# Antibody substitutions against riboflavin kinase

The target is riboflavin kinase from Bacillaceae.

Target sequence: MRENEYLNLPDLQFFLWCQKNYRINKGVFNTIDNWFYTNGVVSIIHRRIYILAFLEFVKREDADFKKRKYIRFGNGGLSKKLHQFMNEIMEQ

Starting antibody Fv, numbered sequentially along each chain: VH: QVQLVQSGAEVKKPGSSVKVSCKASGGTGRLYIINWVRQAPGQGLEWMGGILHLIGIANYAQKFQGRVTITADKSTSTAYMELSSLRSEDTAVYYCARQDLGIRVSPEDKYVWGQGTTVTVSS VL: QSVLTQPPSASGTPGQRVTISCSGSSSDFATYSVNWYQQLPGTAPKLLIYDNNKRPSGVPDRFSGSKSGTSASLAISGLQSEDEADYYCAAFPDTTIAIVFGGGIKLTVL

This is the structural model for those sequences.
Amino acid sequence: MRENEYLNLPDLQFFLWCQKNYRINKGVFNTIDNWFYTNGVVSIIHRRIYILAFLEFVKREDADFKKRKYIRFGNGGLSKKLHQFMNEIMEQ
Amino acid sequence: QVQLVQSGAEVKKPGSSVKVSCKASGGTGRLYIINWVRQAPGQGLEWMGGILHLIGIANYAQKFQGRVTITADKSTSTAYMELSSLRSEDTAVYYCARQDLGIRVSPEDKYVWGQGTTVTVSS
Amino acid sequence: QSVLTQPPSASGTPGQRVTISCSGSSSDFATYSVNWYQQLPGTAPKLLIYDNNKRPSGVPDRFSGSKSGTSASLAISGLQSEDEADYYCAAFPDTTIAIVFGGGIKLTVL
């Protein structure tokens, strides 16, 4: 797991890694983490996987991501983007 | 129901490489891990590594670090495991195993195994 | 690095109840999900129990799983001759992408 050692980091270091790679601030990160927890993702490693997959989903949909100072969630904000992500990965 | 179909048996010489494929069909979930597990004759199950298919993040068992590469091709729903510098002790059946990480996954789709691929390493 | 220990063999007679154990080497095992696999000679492993105690459809209810502390157990009641197989526990750590397998246990039905 050398390339993916960030999944095993202590909580602060995992956040700092996400901040560096996805330009996310602490408040928004905590909001996303809590949202997944309250929506049934209670395992720490599973929640980190969901956070990474969500941040990558947002990054890939944003053609201007490299120009951003901070991650953007589009119209409807974080809540709408989280619901869009969950619909996409949960297939009904 | 998810099914995993692996590539066919291989016979290899020591020092060469093998690349085994694992194609998923029938799946509805998009957040899952493809694990690679091998079993040498008369031996137990041994985890080699796994890949988070959606975003391509791989993790490897320390024993195989440096010799194994696991990749995913999202367009074909296929994962690959490549093992290099083969030795006779790498003779085994190689399995892919899918772990669905979805919240509302039907029981039959949560943990699915491929049929296995026999790799024989001999002079 | 977590290690799962299983006894190498067990035996029973038809109709008996047999319990097969799987022990973790650290307290972290308490947070892991455990699956049980049955392997008949020459075949791929078959899922018997997932997420500690859940049984997939098609698996008889005489197979049951439990987990407590650093140990997990597979119980087989009403033992039958076709239960003669190798049995593996597999743990899914809460801290990393991995599977930790027990060494397997050969069950003989006498």

All structures and binding outcomes here are computed from models, not measured.

## Mutant 1

Q: What happens with heavy-chain L to Y at position 31, together with light-chain D to E at position 94?

A: Predicted binding is greatly reduced, so the starting design remains the reference. Heavy-chain L31 rests against target I49 and Y50, while light-chain D94 hydrogen-bonds to target S43 and pairs its backbone with that of I45. Both replacements are larger and may crowd these sites, but the mutant cannot be placed reliably on the target, and neither substitution can be blamed alone.

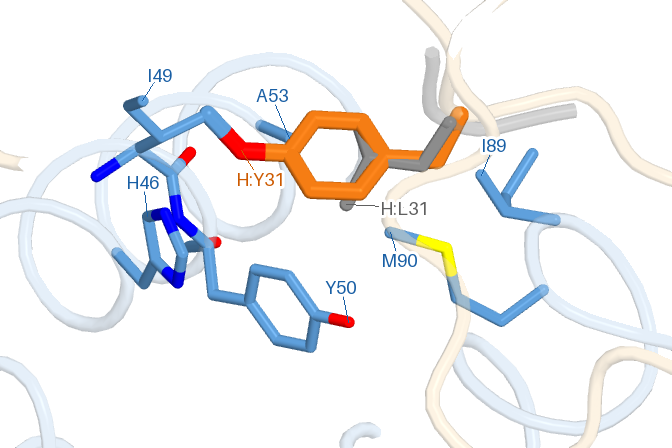
Heavy-chain L (gray) to Y (orange) at position 31, with target H46, I49, Y50, A53, I89 and M90 in blue. Only one of the repeated predictions is pictured each time, with dashes for its possible hydrogen bonds; the description keeps to bonds found in a majority of the models.

## Mutant 2

Q: How does light-chain T to L at position 95 fare?

A: The predicted effect is negative, and T95 stays. This CDR-L3 threonine only grazes target L7, N8 and I45. The leucine mutant has no dependable modeled position on the target, so the contacts leave the loss unexplained.

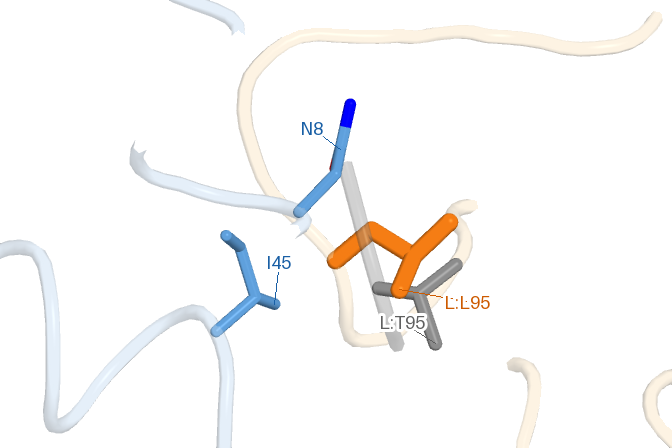
Light-chain T to L at position 95, overlaid on the reference pose beside target N8 and I45.

## Mutant 3

Q: What does heavy-chain K to R at position 110 do?

A: Predicted binding is essentially unchanged, and the reference stands. The substitution preserves a positive charge in CDR-H3, and neither residue touches the target consistently. Contacts shift elsewhere, including a new salt bridge from heavy-chain R30 to target E88, without a net benefit.

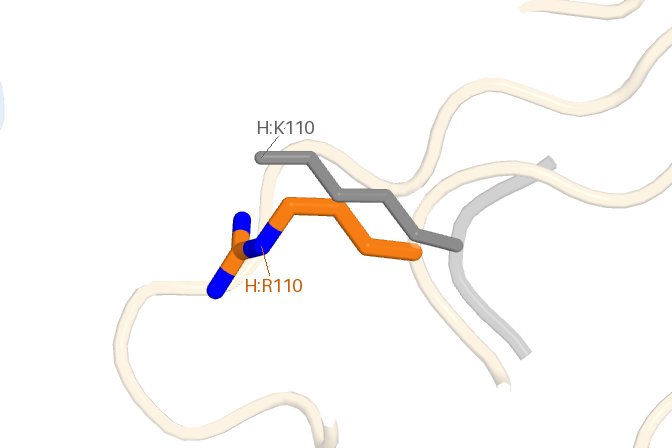
Heavy-chain K to R at position 110, with no target residue near enough to show.

## Mutant 4

Q: What follows from heavy-chain I to F at position 55?

A: Predicted binding is greatly improved, and this mutant becomes the reference. In CDR-H2, I55 lies against target L52 and E56, whereas F55 lies against L52 and A53. The ring plausibly suits this nonpolar patch of helix better than isoleucine suits a spot beside charged E56.

Other contacts move too. Heavy-chain I57 gains target L7 and heavy-chain I103 gains target M86, while heavy-chain L31 and light-chain I97 draw away from target I49.

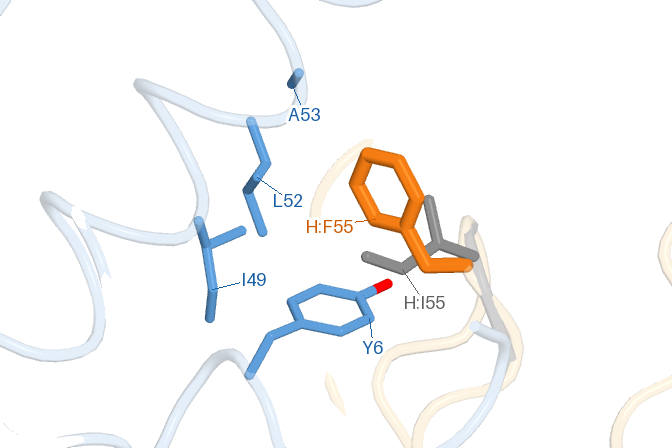
Heavy-chain I to F at position 55, with the earlier binder overlaid on the new pose near target Y6, I49, L52 and A53.

## Mutant 5

Q: What is the effect of heavy-chain A to S at position 58?

A: The computed effect is neutral, and A58 is retained. Both residues hydrogen-bond to target N4 through their backbone, which probably explains why one small side chain can stand in for another at this CDR-H2 position.

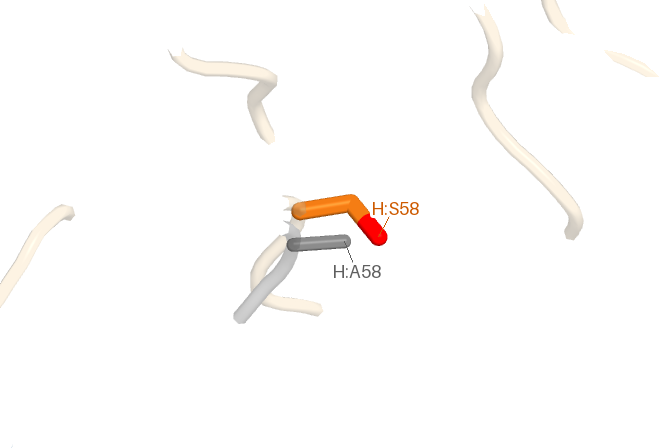
Heavy-chain A to S at position 58, with no target residue within drawing range.

## Mutant 6

Q: How does the design respond to light-chain I to H at position 97?

A: The substitution is strongly disfavored by the calculation and is dropped. In the reference, this CDR-L3 isoleucine brushes target L7 and I45; histidine brushes only I45. A polar ring may be a poor match for these aliphatic neighbors, though such light contacts hardly explain so large a loss.

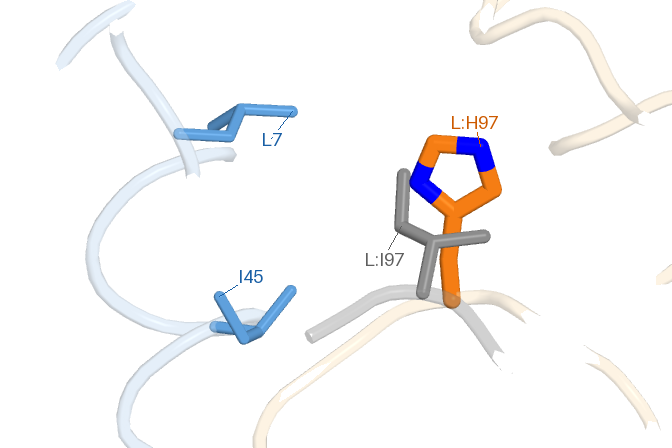
Light-chain I to H at position 97, beside target L7 and I45.

## Mutant 7

Q: What comes of heavy-chain L to Q at position 101?

A: Predicted binding is reduced, so the reference keeps L101. This CDR-H3 leucine nestles against target H46 and I49 and hydrogen-bonds through its backbone to Y50. Glutamine keeps the backbone bond and forms a hydrogen bond to H46, but gives up the packing. The polar contact apparently does not repay the lost nonpolar fit.

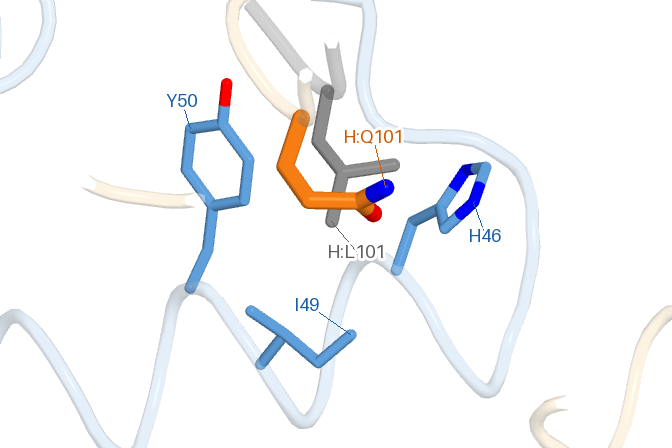
Heavy-chain L to Q at position 101, with target H46, I49 and Y50.

## Mutant 8

Q: What happens when heavy-chain I to R at position 57 is paired with heavy-chain N to L at position 59?

A: The pair leaves predicted binding about the same and is not carried forward. I57 touches target N4, Y6 and L7. R57 instead lies along target E3 and N4, with a salt bridge to E3 and a hydrogen bond to its backbone. At position 59, a hydrogen bond to target N4 gives way to packing against it. Gains and losses may cancel, but the separate effects are unknown.

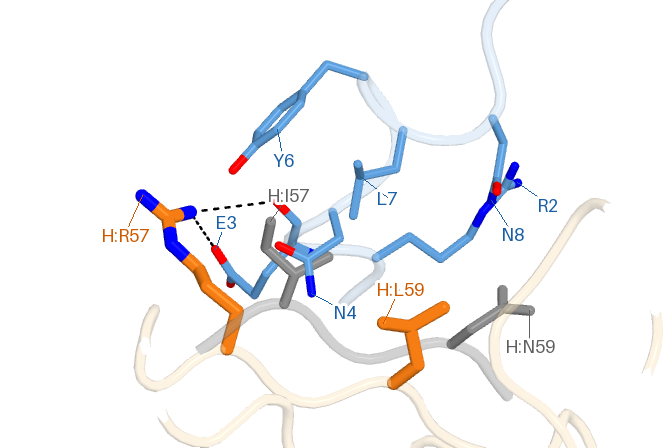
Heavy-chain I to R at position 57 and N to L at position 59, with target R2, E3, N4, Y6, L7 and N8.

## Mutant 9

Q: How do heavy-chain F to L at position 55 and heavy-chain I to R at position 103 fare together?

A: The predicted effect is strongly negative, and neither is kept. L55 holds on to target L52 but trades A53 for E56, resembling the original isoleucine. I103 contacts target V41 and M86, while R103 contacts M86 and M90 and hydrogen-bonds to the backbone of N39. Heavy-chain K74 also comes near the like-charged target R60. Losing A53, putting a charge beside methionines, or that repulsion could each contribute.

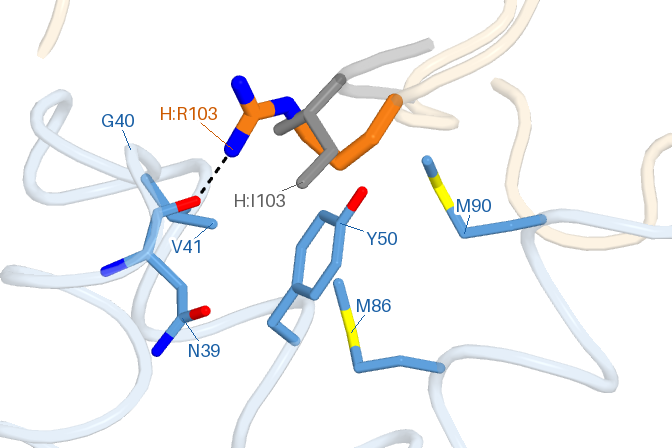
Heavy-chain I to R at position 103, among target N39, G40, V41, Y50, M86 and M90.

## Mutant 10

Q: What results from heavy-chain L to I at position 101 plus light-chain D to N at position 94?

A: Predicted binding is about level with the reference, which stays in place. Heavy-chain I101 preserves leucine's contacts and also leans on target Y50. Light-chain N94 keeps the backbone pairing with target I44 and I45, moves its packing from S43 to I44, and adds a hydrogen bond to the I44 backbone. Both replacements conserve size and the main contacts, which may be why the pair is tolerated.

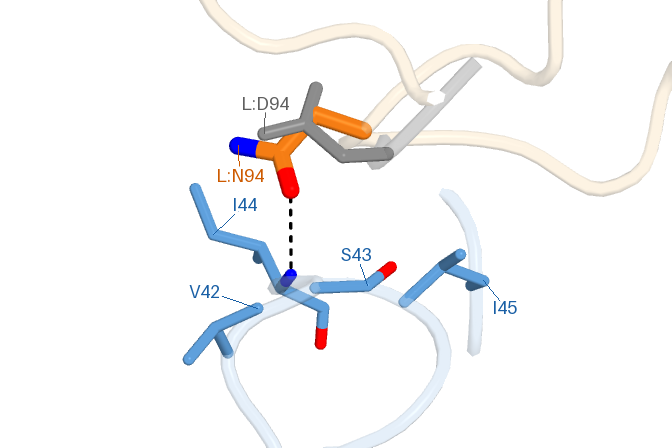
Light-chain D to N at position 94, alongside target V42, S43, I44 and I45.

## Mutant 11

Q: What does heavy-chain L to G at position 101 do?

A: It is computed to be highly unfavorable and is set aside. Glycine makes a backbone hydrogen bond to target H46, but loses the one to Y50 and has no side chain to cover H46 and I49. Heavy-chain F55 also slips off target L52. Together with the glutamine result, this suggests that position 101 needs nonpolar bulk.

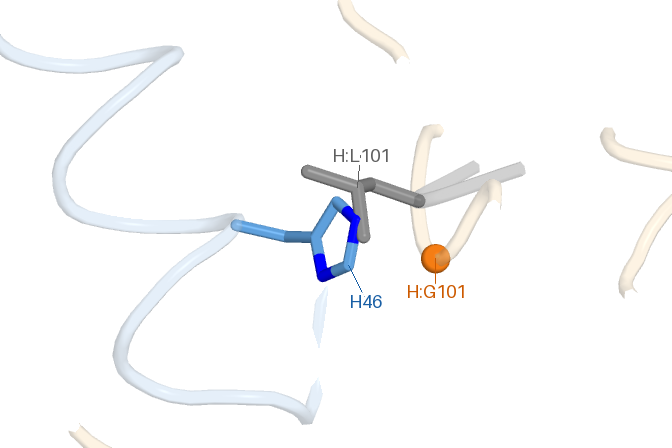
Heavy-chain L to G at position 101 near target H46, with the earlier binder overlaid on the new pose.

## Mutant 12

Q: What is the outcome of heavy-chain L to F at position 31?

A: Predicted binding is sharply reduced, and L31 remains. This CDR-H1 leucine sits against target Y50, A53 and I89. Phenylalanine touches the same residues and adds I49, so lost contacts are not the explanation. A rigid aromatic ring may fit poorly among these helical residues, consistent with the earlier mutant containing tyrosine here.

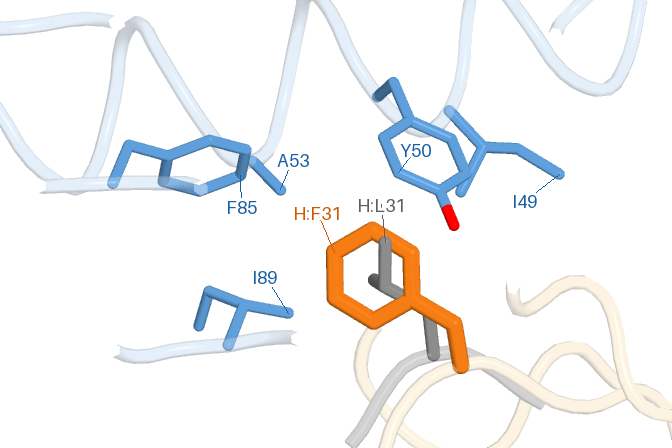
Heavy-chain L to F at position 31, with target I49, Y50, A53, F85 and I89.

## Mutant 13

Q: How does heavy-chain A to E at position 58 compare with the reference?

A: The calculation disfavors it, so alanine stays. The backbone hydrogen bond to target N4 survives, and the contacts show no clear cause. Since serine is tolerated, glutamate's greater size or its charge may be responsible.

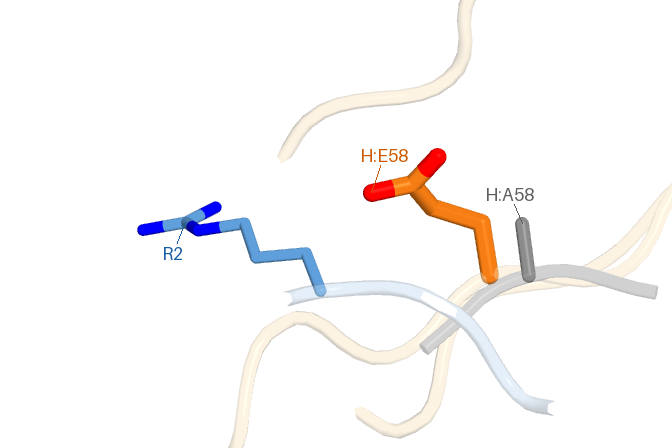
Heavy-chain A to E at position 58, near target R2.

## Mutant 14

Q: What happens with heavy-chain L to V at position 52?

A: The predicted effect is positive, and V52 joins F55 in a new reference. Leucine and valine both meet target I49 from CDR-H2, while heavy-chain I103 now gains contact with target M90. The shorter side chain may let the loops settle more comfortably while preserving the nonpolar contact.

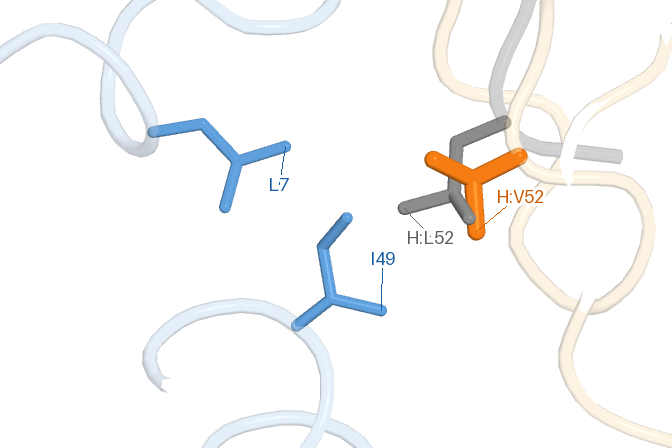
Heavy-chain L to V at position 52, beside target L7 and I49.

## Mutant 15

Q: What follows from heavy-chain I to L at position 103?

A: Predicted binding is effectively unchanged, and I103 is kept. In the current reference, isoleucine rests on target G40 and M90; leucine rests on G40, V41 and M86. This largely nonpolar surface seems to accept either shape.

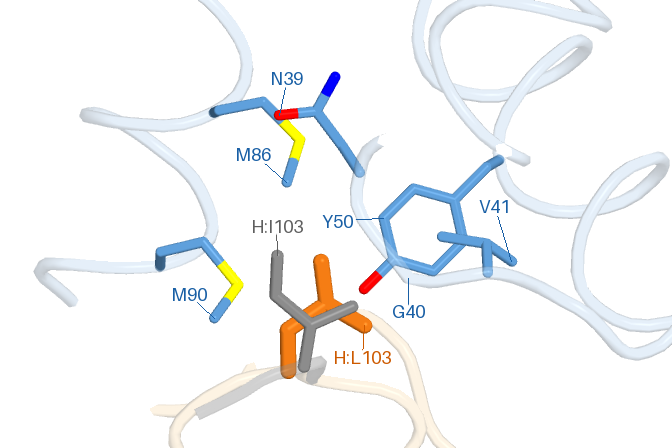
Heavy-chain I to L at position 103, among target N39, G40, V41, Y50, M86 and M90.

## Mutant 16

Q: How does light-chain T to S at position 96 fare?

A: The calculation finds little difference, and the reference holds. Threonine skims target N8 and I45, and serine skims only I45. The methyl group that serine lacks appears to contribute little in this setting.

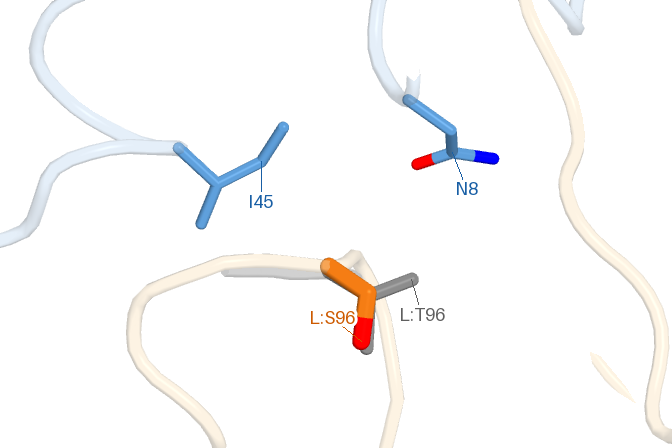
Light-chain T to S at position 96, with target N8 and I45.

## Mutant 17

Q: What is the effect of heavy-chain A to M at position 58?

A: Methionine is computed to be unfavorable and is not adopted. It presses against target N4, but the backbone hydrogen bond to that residue disappears, as does one from light-chain D94 to target S43. With both charged glutamate and uncharged methionine disfavored, size looks like the shared problem.

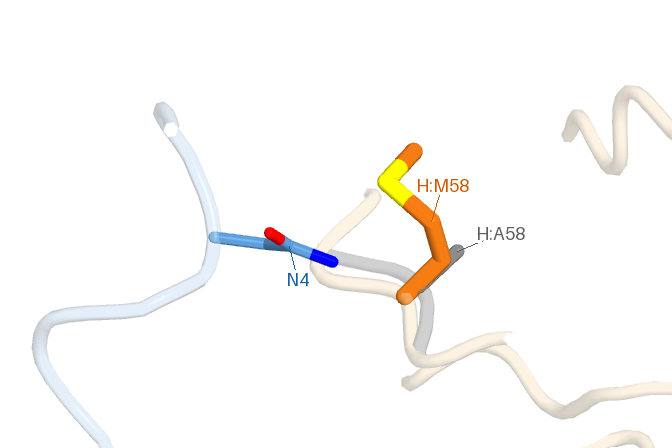
Heavy-chain A to M at position 58, next to target N4.

## Mutant 18

Q: What comes of heavy-chain F to M at position 55 combined with heavy-chain N to H at position 59?

A: Predicted binding is improved, and both substitutions enter the reference. M55 preserves the nonpolar contact with target L52 and A53. Where N59 only grazes target N4 and N8, H59 hydrogen-bonds to N8. In the light chain, T96 also bonds to target N8 and I97 regains target I49, although D94 loses a backbone bond to target S43. The bonding around N8 may help, but neither substitution can be credited alone.

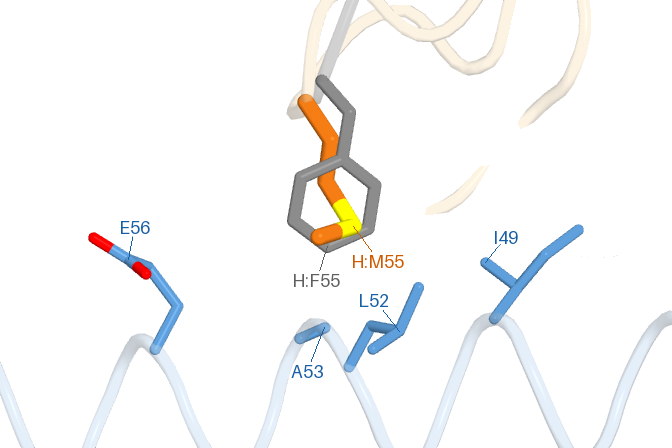
Heavy-chain F to M at position 55, with target I49, L52, A53 and E56.

## The resulting design

Mutant 18 is the best design overall, with a confidently modeled interface and predicted binding greatly improved over the start. It carries heavy-chain L to V at position 52, I to M at position 55 and N to H at position 59.

Final sequence: VH: QVQLVQSGAEVKKPGSSVKVSCKASGGTGRLYIINWVRQAPGQGLEWMGGIVHLMGIAHYAQKFQGRVTITADKSTSTAYMELSSLRSEDTAVYYCARQDLGIRVSPEDKYVWGQGTTVTVSS VL: QSVLTQPPSASGTPGQRVTISCSGSSSDFATYSVNWYQQLPGTAPKLLIYDNNKRPSGVPDRFSGSKSGTSASLAISGLQSEDEADYYCAAFPDTTIAIVFGGGIKLTVL

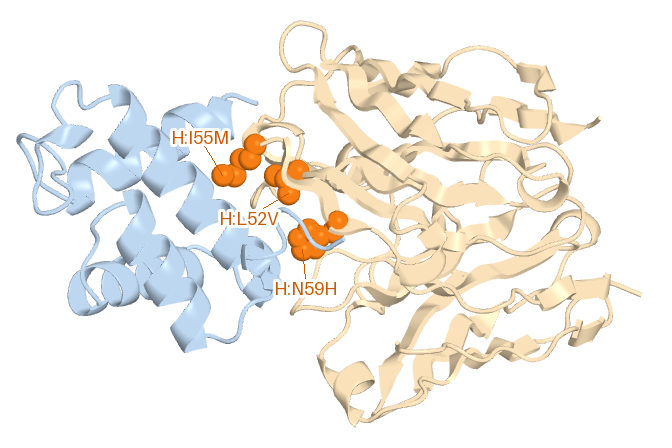
The whole final complex, with the target in pale blue, the antibody in pale orange and side chains that differ from the start as orange spheres.

## What this target wants from a binder

The predictions favor well-sized nonpolar side chains against the target helix bearing H46, I49, Y50, L52 and A53. On the heavy chain, that means leucine at 31, valine at 52 and leucine at 101, where isoleucine is also tolerated in a paired substitution. At heavy-chain 55 they favor a residue that reaches both L52 and A53: phenylalanine, or methionine together with H59.

Around this core, the favored design places heavy-chain I57 against target N4, Y6 and L7, with heavy-chain H59 and light-chain T96 hydrogen-bonding to target N8. Heavy-chain 58 does best when small, and heavy-chain 103 accepts isoleucine or leucine near target G40 and M86. Light-chain D94 supplies backbone pairing with target I44 and I45, and light-chain I97 adds nonpolar contact with target I49.

The predictions argue against an aromatic ring at heavy-chain 31, long side chains at 58, and glycine or glutamine at 101, as well as L55 combined with R103. On the light chain, they disfavor leucine at 95 and histidine at 97. An extra contact or hydrogen bond does not by itself improve predicted binding; the fit of the side chain appears to matter more.